Shaping a nanobody against a DUF3866 family protein

The target is a DUF3866 family protein from Promicromonosporaceae, or possibly one domain of it: MITWRTATVVSHAKAWTGAQELNVKLHTPLPGRPDDPHATVRALAYTQLVGTPHPGDHVLLNVSALARGLGTGGYALVVGLGQDSVAGP

The starting binder is a nanobody (VHH) of 122 residues: QVQLQESGGGLVQAGGSLRLSCAKSGRRSEILAAGWFRQAPGKEREFVAAISWVTGRRNYADSVKGRFTILRDKGMNTAYLQMNSLEPEDTAVYYCAALIEDLEDGEVKLFWGQGTQVTVSS

The site combines a hydrophobic patch, including target Tyr46, Leu49, Leu77 and Val79, with polar residues such as target Asn62, Ser64, Arg68 and Asp84. The nanobody meets it with all three binding loops (CDR1, CDR2 and CDR3) and with framework Phe37 and Phe47. Numbering is sequential along each chain and follows no antibody scheme.

All structures and binding outcomes here come from computation, not measurement. Each trial makes substitutions in the template, the best binder so far, and is compared with it.

Q: Trial 1 makes S52I/L110N in the starting design. What happens?

A: Predicted affinity falls. In the template, Ser52 of CDR2 hydrogen-bonds to the backbone of target Val79, and Leu110 of CDR3 rests against target Tyr46. The variant cannot be placed reliably, so the explanation is an inference: an isoleucine side chain cannot make that bond, and asparagine is a poorer hydrophobic partner for the ring.

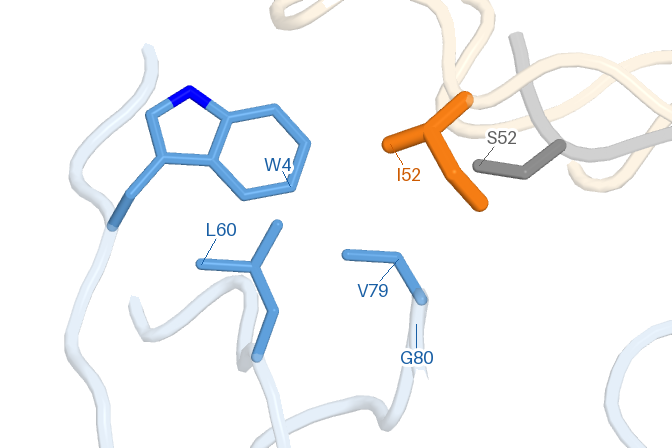
S52I beside target Trp4, Leu60, Val79 and Gly80, with the old side chain gray, the new one orange and the target residues blue. Throughout, dashed lines are the polar contacts of just the one model drawn; the discussion ignores those that don't recur across predictions.

Q: How does L32H/T55N fare in trial 2?

A: It lowers predicted affinity. Binder Leu32 lies against target Asn62 and Val79, and binder Thr55 against target Asp84 and Ser85. Both replacements are more polar and may fit these spots less well, though their contacts remain uncertain.

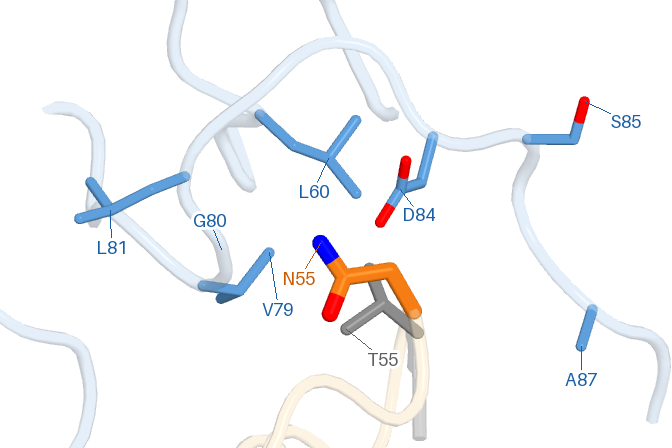
T55N among target residues including Val79, Asp84 and Ser85.

Q: Trial 3 changes CDR3 with L99V/E101Q/V108E. What follows?

A: Predicted affinity falls, and no dependable complex emerges. The template's Leu99 touches target Tyr46 and Leu49, its Glu101 hydrogen-bonds to target Asn62 and Ser64, and its Val108 meets target Leu77. A charge beside that leucine is a plausible cost, but the three effects cannot be separated.

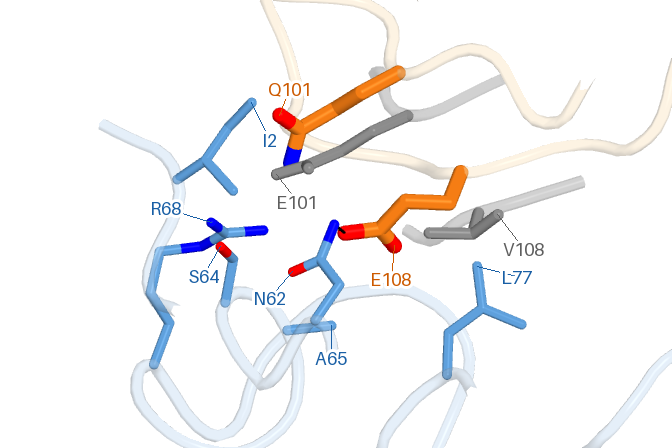
E101Q and V108E near target Asn62, Ser64, Arg68 and Leu77.

Q: What does L32A/G56N do in trial 4?

A: Predicted affinity is about level, and the template stays. Binder Ala32 gives up the leucine's contacts with target Asn62 and Val79, and binder Asn56 finds no lasting partner. Elsewhere, hydrogen bonds to target Ser64 and Arg68 disappear, while binder Leu99 gains target Leu77. The contacts do not explain why these losses cost so little.

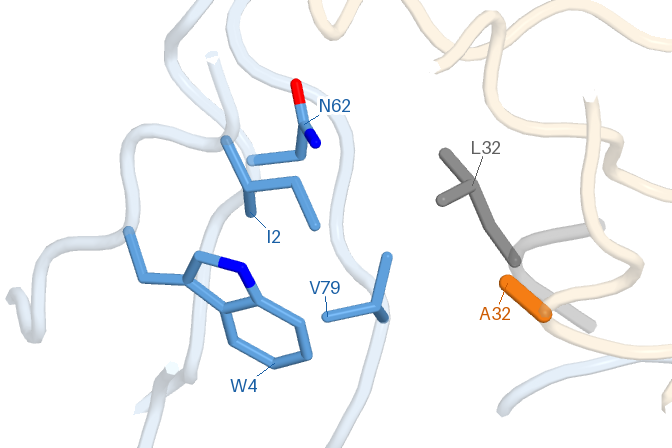
L32A with target Ile2, Trp4, Asn62 and Val79.

Q: Trial 5 introduces L99F/E104Q. What is the result?

A: Predicted affinity falls. A phenylalanine ring may be too bulky where binder Leu99 sits against target Tyr46 and Leu49. Binder Glu104 bonds to target Arg68 through its own backbone, which glutamine could also do, but the variant's placement is too doubtful to check.

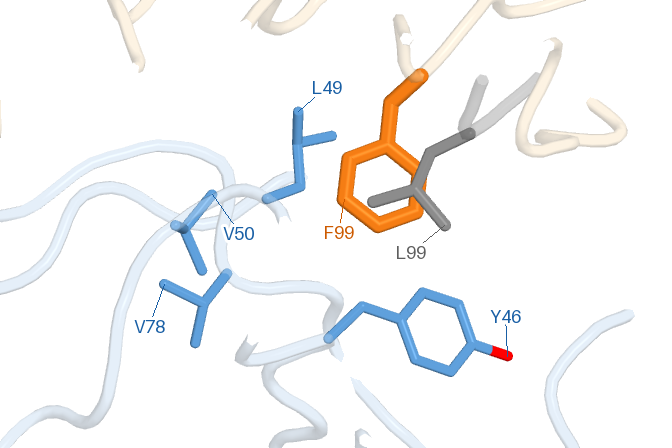
L99F beside target Tyr46, Leu49, Val50 and Val78.

Q: What comes of A33L/L99V in trial 6?

A: Predicted affinity rises sharply, and this becomes the template. In CDR1, Ala33 only grazes target Leu49 and Val50, whereas Leu33 settles against target Leu49 and Val79. Binder Val99 keeps target Tyr46 and trades target Leu49 for Leu77. Binder Leu32 also gains target Leu77, and binder Arg57 lies against target Asp84. One side chain grows as the other shrinks, so the pair may cover the hydrophobic patch more snugly, though neither earns the credit alone.

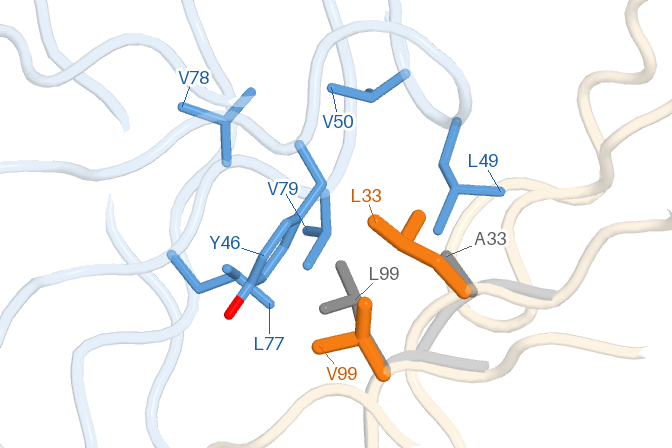
A33L and L99V with target Tyr46, Leu49, Val50, Leu77 and Val79.

Q: Trial 7 applies L33G/D105L to this template. How does it respond?

A: Predicted affinity falls steeply, leaving no trustworthy model of the complex. Glycine removes the side chain that meets target Leu49 and Val79, probably opening a gap. Binder Asp105 only brushes target Ala65 and Arg68, although losing its charge near an arginine could also matter.

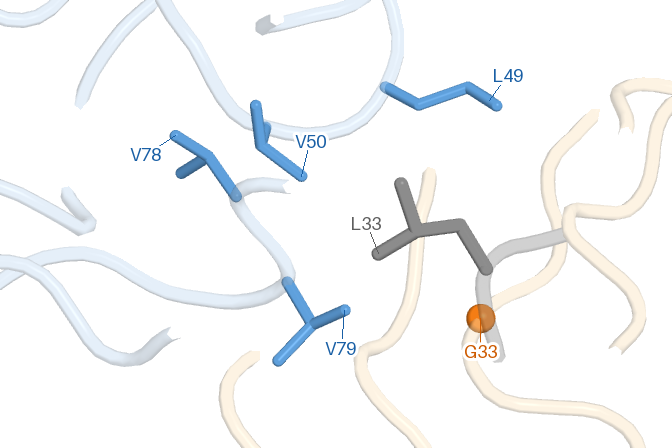
L33G beside target Leu49, Val50, Val78 and Val79.

Q: What is the effect of L103I/G106E in trial 8?

A: Predicted affinity falls. Binder Leu103 touches target Ile2 and bonds through its backbone to target Arg68, and isoleucine holds neither contact. Binder Glu106 now meets target Ser64 and Arg68, and binder Lys74 reaches target Pro89, but these gains apparently do not compensate. Isoleucine branches close to the backbone and may shift the loop.

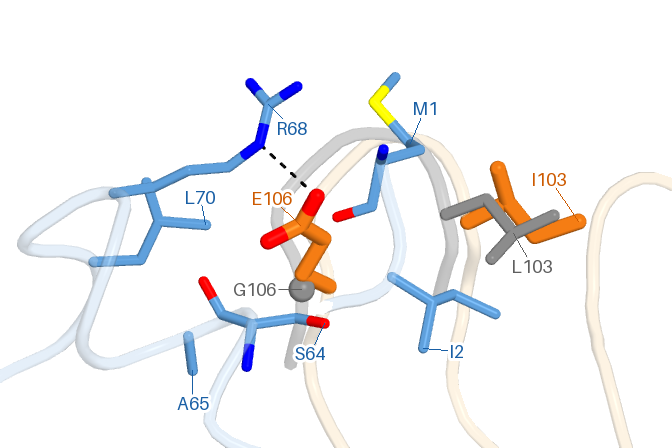
L103I and G106E near target Ile2, Ser64, Ala65 and Arg68.

Q: Trial 9 alters each loop with E30I/N59I/D105T. What happens?

A: Predicted affinity rises, and all three substitutions are carried forward. Binder Ile59 rests on target Val50, where asparagine only skimmed target Leu49. Binder Ile30 keeps the contact with target Ile2, and binder Thr105 remains marginal. Elsewhere, binder Leu33 adds target Val50, framework Lys74 gains target Pro89 and a hydrogen bond to the backbone of target Ala87, and binder Arg57 loses some contact with target Asp84. Matching nonpolar target residues with nonpolar partners is a likely reason for the gain.

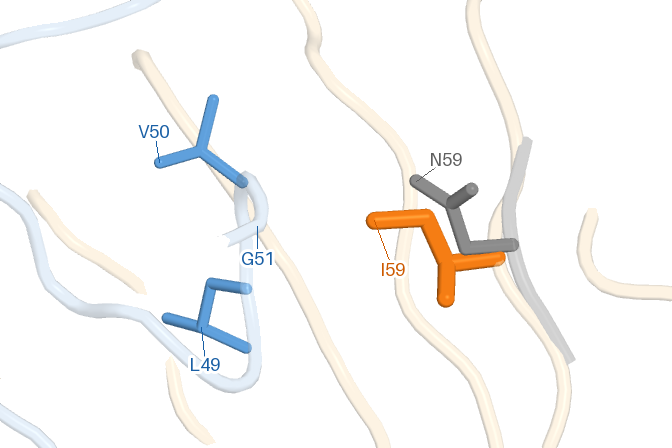
N59I beside target Leu49, Val50 and Gly51.

Q: How does trial 10, T55V/E104D, turn out?

A: Predicted affinity falls a long way, and the binding arrangement becomes uncertain. Valine resembles binder Thr55 in shape but offers no hydroxyl beside target Asp84. Aspartate shortens binder Glu104 and might disturb its backbone bond to target Arg68. Either could be responsible.

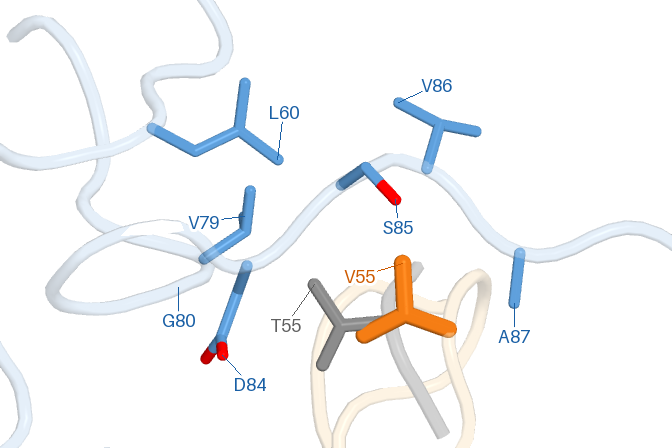
T55V laid onto the template's pose, near target Val79, Asp84, Ser85 and Ala87.

Q: Trial 11 combines T55V/G106L/V108I. What is the outcome?

A: There is a large fall in predicted affinity. Binder Val55 still meets target Asp84, binder Ile108 still meets target Leu77, and binder Leu106 gains a hold on target Ala65, Arg68 and Leu70. The losses lie elsewhere: binder Leu32 leaves target Val79, binder Val54 leaves target Val86, and binder Lys74 loses a bond to the backbone of target Gly88. A substitution may thus keep its own contacts while unsettling others.

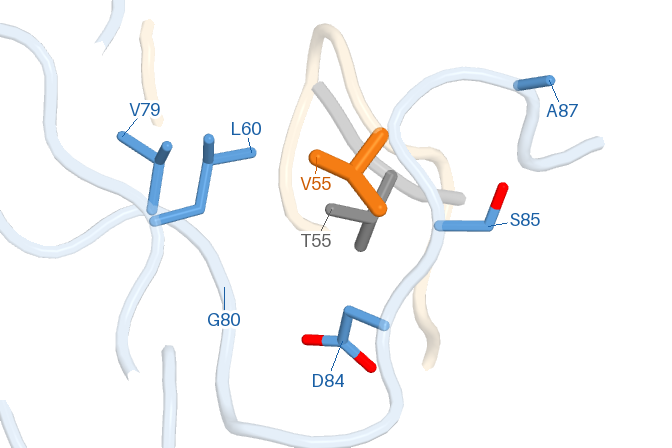
T55V with target Val79, Gly80, Asp84 and Ser85.

Q: What does G35R/I59V/E101V bring in trial 12?

A: Predicted affinity falls sharply. Arginine puts bulk and charge where binder Gly35 just reaches target Leu49. The valines shorten the side chain on target Val50 and remove the group that bonds to target Asn62 and Ser64. Each could hurt, and there is no reliable structure to distinguish them.

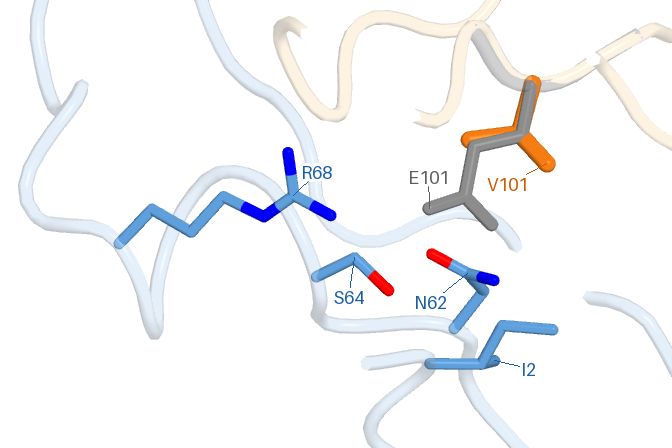
E101V overlaid on the template's pose, with target Ile2, Asn62, Ser64 and Arg68.

Q: Trial 13 makes I30V/I59Y. How does it compare?

A: Predicted affinity falls far below the template's. Binder Val30 has less reach toward target Ile2, and binder Tyr59 may be too large for the space by target Val50. Both ideas are tentative because the new contacts are unresolved.

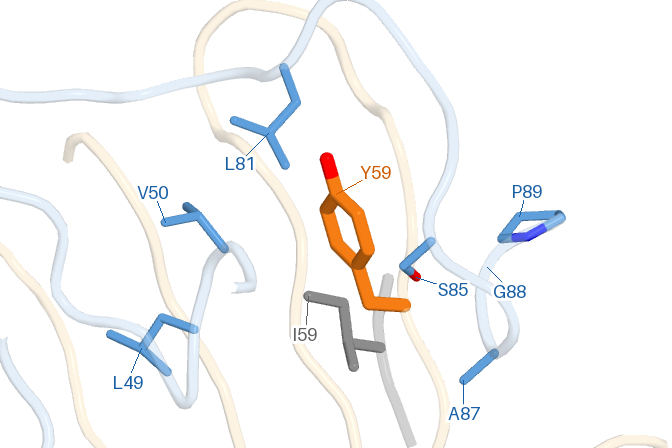
I59Y among target residues including Leu49, Val50 and Leu81.

Q: What follows from L33I/V99A in trial 14?

A: Predicted affinity falls heavily, and the nanobody finds no convincing position. Together, binder Leu33 and Val99 cover target Tyr46, Leu49, Val50, Leu77 and Val79. Moving one branch and trimming the other side chain keeps both nonpolar, which suggests that this patch depends on shape as well as hydrophobicity.

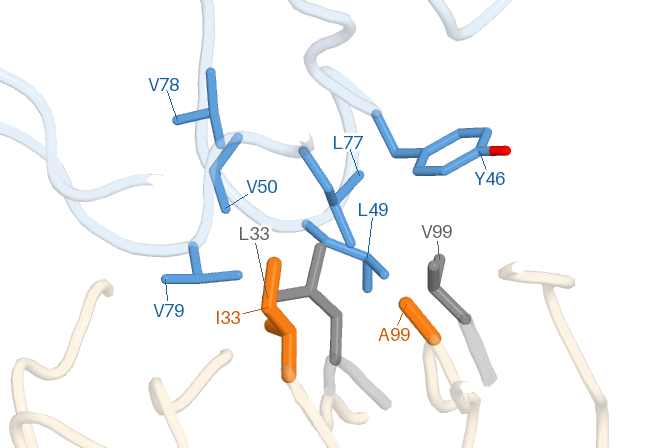
L33I and V99A with target Tyr46, Leu49, Val50, Leu77 and Val79.

Q: Trial 15 introduces T55V/V99L/E101Q. What happens?

A: Predicted affinity falls steeply, with the new contacts unknown. Restoring binder Leu99 might crowd the patch around target Tyr46 now that binder Leu33 is present. The other substitutions remove a hydroxyl near target Asp84 and a charge near target Asn62. T55V recurs in large falls, although never alone.

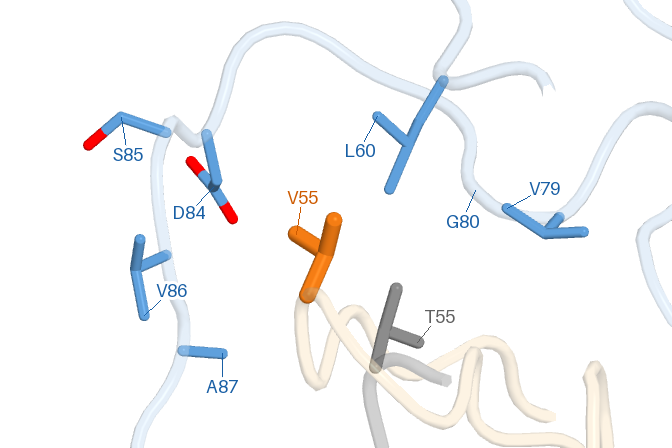
T55V near target Asp84, Ser85, Val86 and Ala87.

Q: How does D102L/L103V fare in trial 16?

A: It brings a large fall in predicted affinity. Binder Leu102, like the aspartate before it, hardly reaches target Arg68. Binder Val103 keeps the backbone bond to that arginine but loses target Ile2. The missing nonpolar contact may matter, as may replacing a charge with a leucine that has little to rest against.

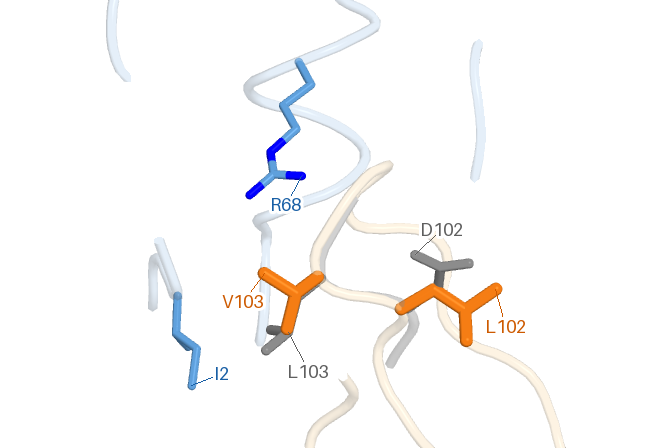
D102L and L103V beside target Ile2 and Arg68.

Q: Trial 17 pairs E101Q/G106L. What is the result?

A: Predicted affinity rises, giving a new template. Binder Leu106 lies against target Ser64, Ala65 and Arg68, a helical surface that glycine scarcely reached. Binder Gln101 keeps the hydrogen bond to target Asn62 but not the one to target Ser64. Binder Leu32 also loses target Asn62, and binder Leu103 its bond to target Arg68. Covering the helix may outweigh these losses. Both substitutions appeared earlier in variants that fell, so the accompanying changes evidently matter.

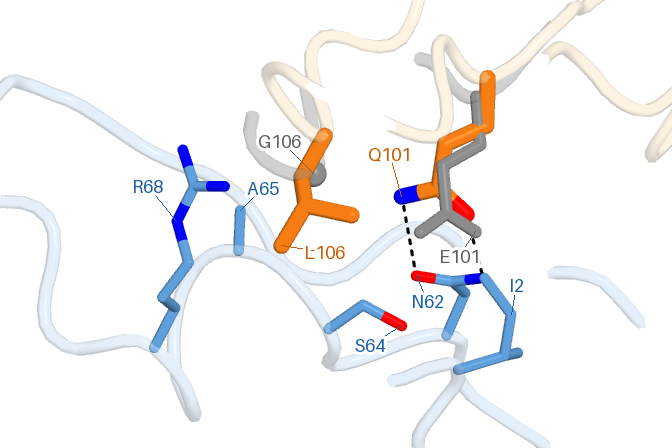
E101Q and G106L with target Asn62, Ser64, Ala65 and Arg68.

Q: What does R58T/V108I/K109D do in trial 18?

A: Predicted affinity holds about steady, and the template is kept. Binder positions 58 and 109 have no persistent target contact before or after, which may be why their charges can change. Binder Ile108 meets target Leu77 as valine does.

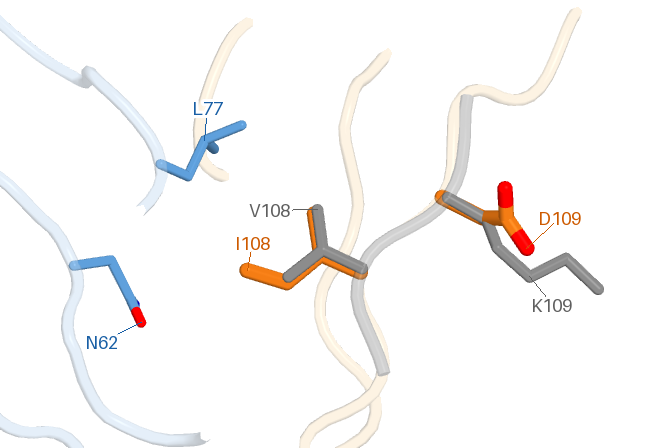
V108I and K109D with target Asn62 and Leu77.

Q: Trial 19 makes R58T/V108I. How does it compare?

A: Predicted affinity is essentially unchanged, so the template stays. Binder Thr58 has no stable partner, and binder Ile108 retains target Leu77. Comparison with trial 18 suggests that K109D matters little. Since V108I seems tolerated and G106L can accompany a rise, T55V is the likeliest cause of the fall in trial 11, although the templates differ.

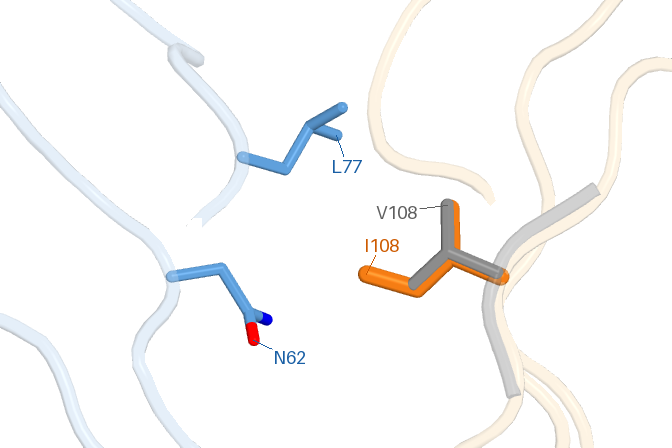
V108I beside target Asn62 and Leu77.

The best design overall comes from trial 17 and carries E30I/A33L/N59I/L99V/E101Q/D105T/G106L. Its predicted affinity is far above that of the start, and its interface is modelled with confidence.

Its sequence is: QVQLQESGGGLVQAGGSLRLSCAKSGRRSIILLAGWFRQAPGKEREFVAAISWVTGRRIYADSVKGRFTILRDKGMNTAYLQMNSLEPEDTAVYYCAAVIQDLETLEVKLFWGQGTQVTVSS

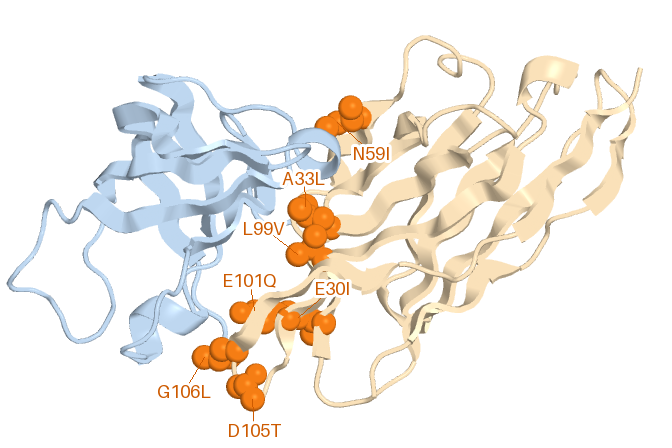
The whole final complex, with the target pale blue, the binder pale orange and the side chains that differ from the start as orange spheres.

The predictions favor closely fitted aliphatic side chains over target Tyr46, Leu49, Val50, Leu77 and Val79. Binder Leu33, Ile59 and Val99 supply them, supported by binder Phe37, Ala50, Leu110 and either valine or isoleucine at 108. Binder Leu32 joins in but appears more forgiving. Around this patch, the favored binder sets Ile30 and Leu103 against target Ile2, Val54 against target Trp4, and Leu106 against the helix bearing target Arg68.

At the polar spots, the predictions favor binder Ser52 for the backbone of target Val79, binder Thr55 and salt-bridging Arg57 for target Asp84, and a hydrogen-bonding glutamine or glutamate at binder position 101 for target Asn62. Backbone bonds from binder Val54 to target Ala87 and from binder Glu104 to target Arg68 are present at both start and finish.

Because substitutions came in groups, what to avoid is inferred. In the binder, the predictions argue against removing or rebranching Leu33 and Leu103, putting aromatic rings at 59 or 99, adding charge at 35 or 108, and losing the hydroxyls at 52 and 55. They favor nonpolar side chains sized to each space, with the polar partners around them preserved.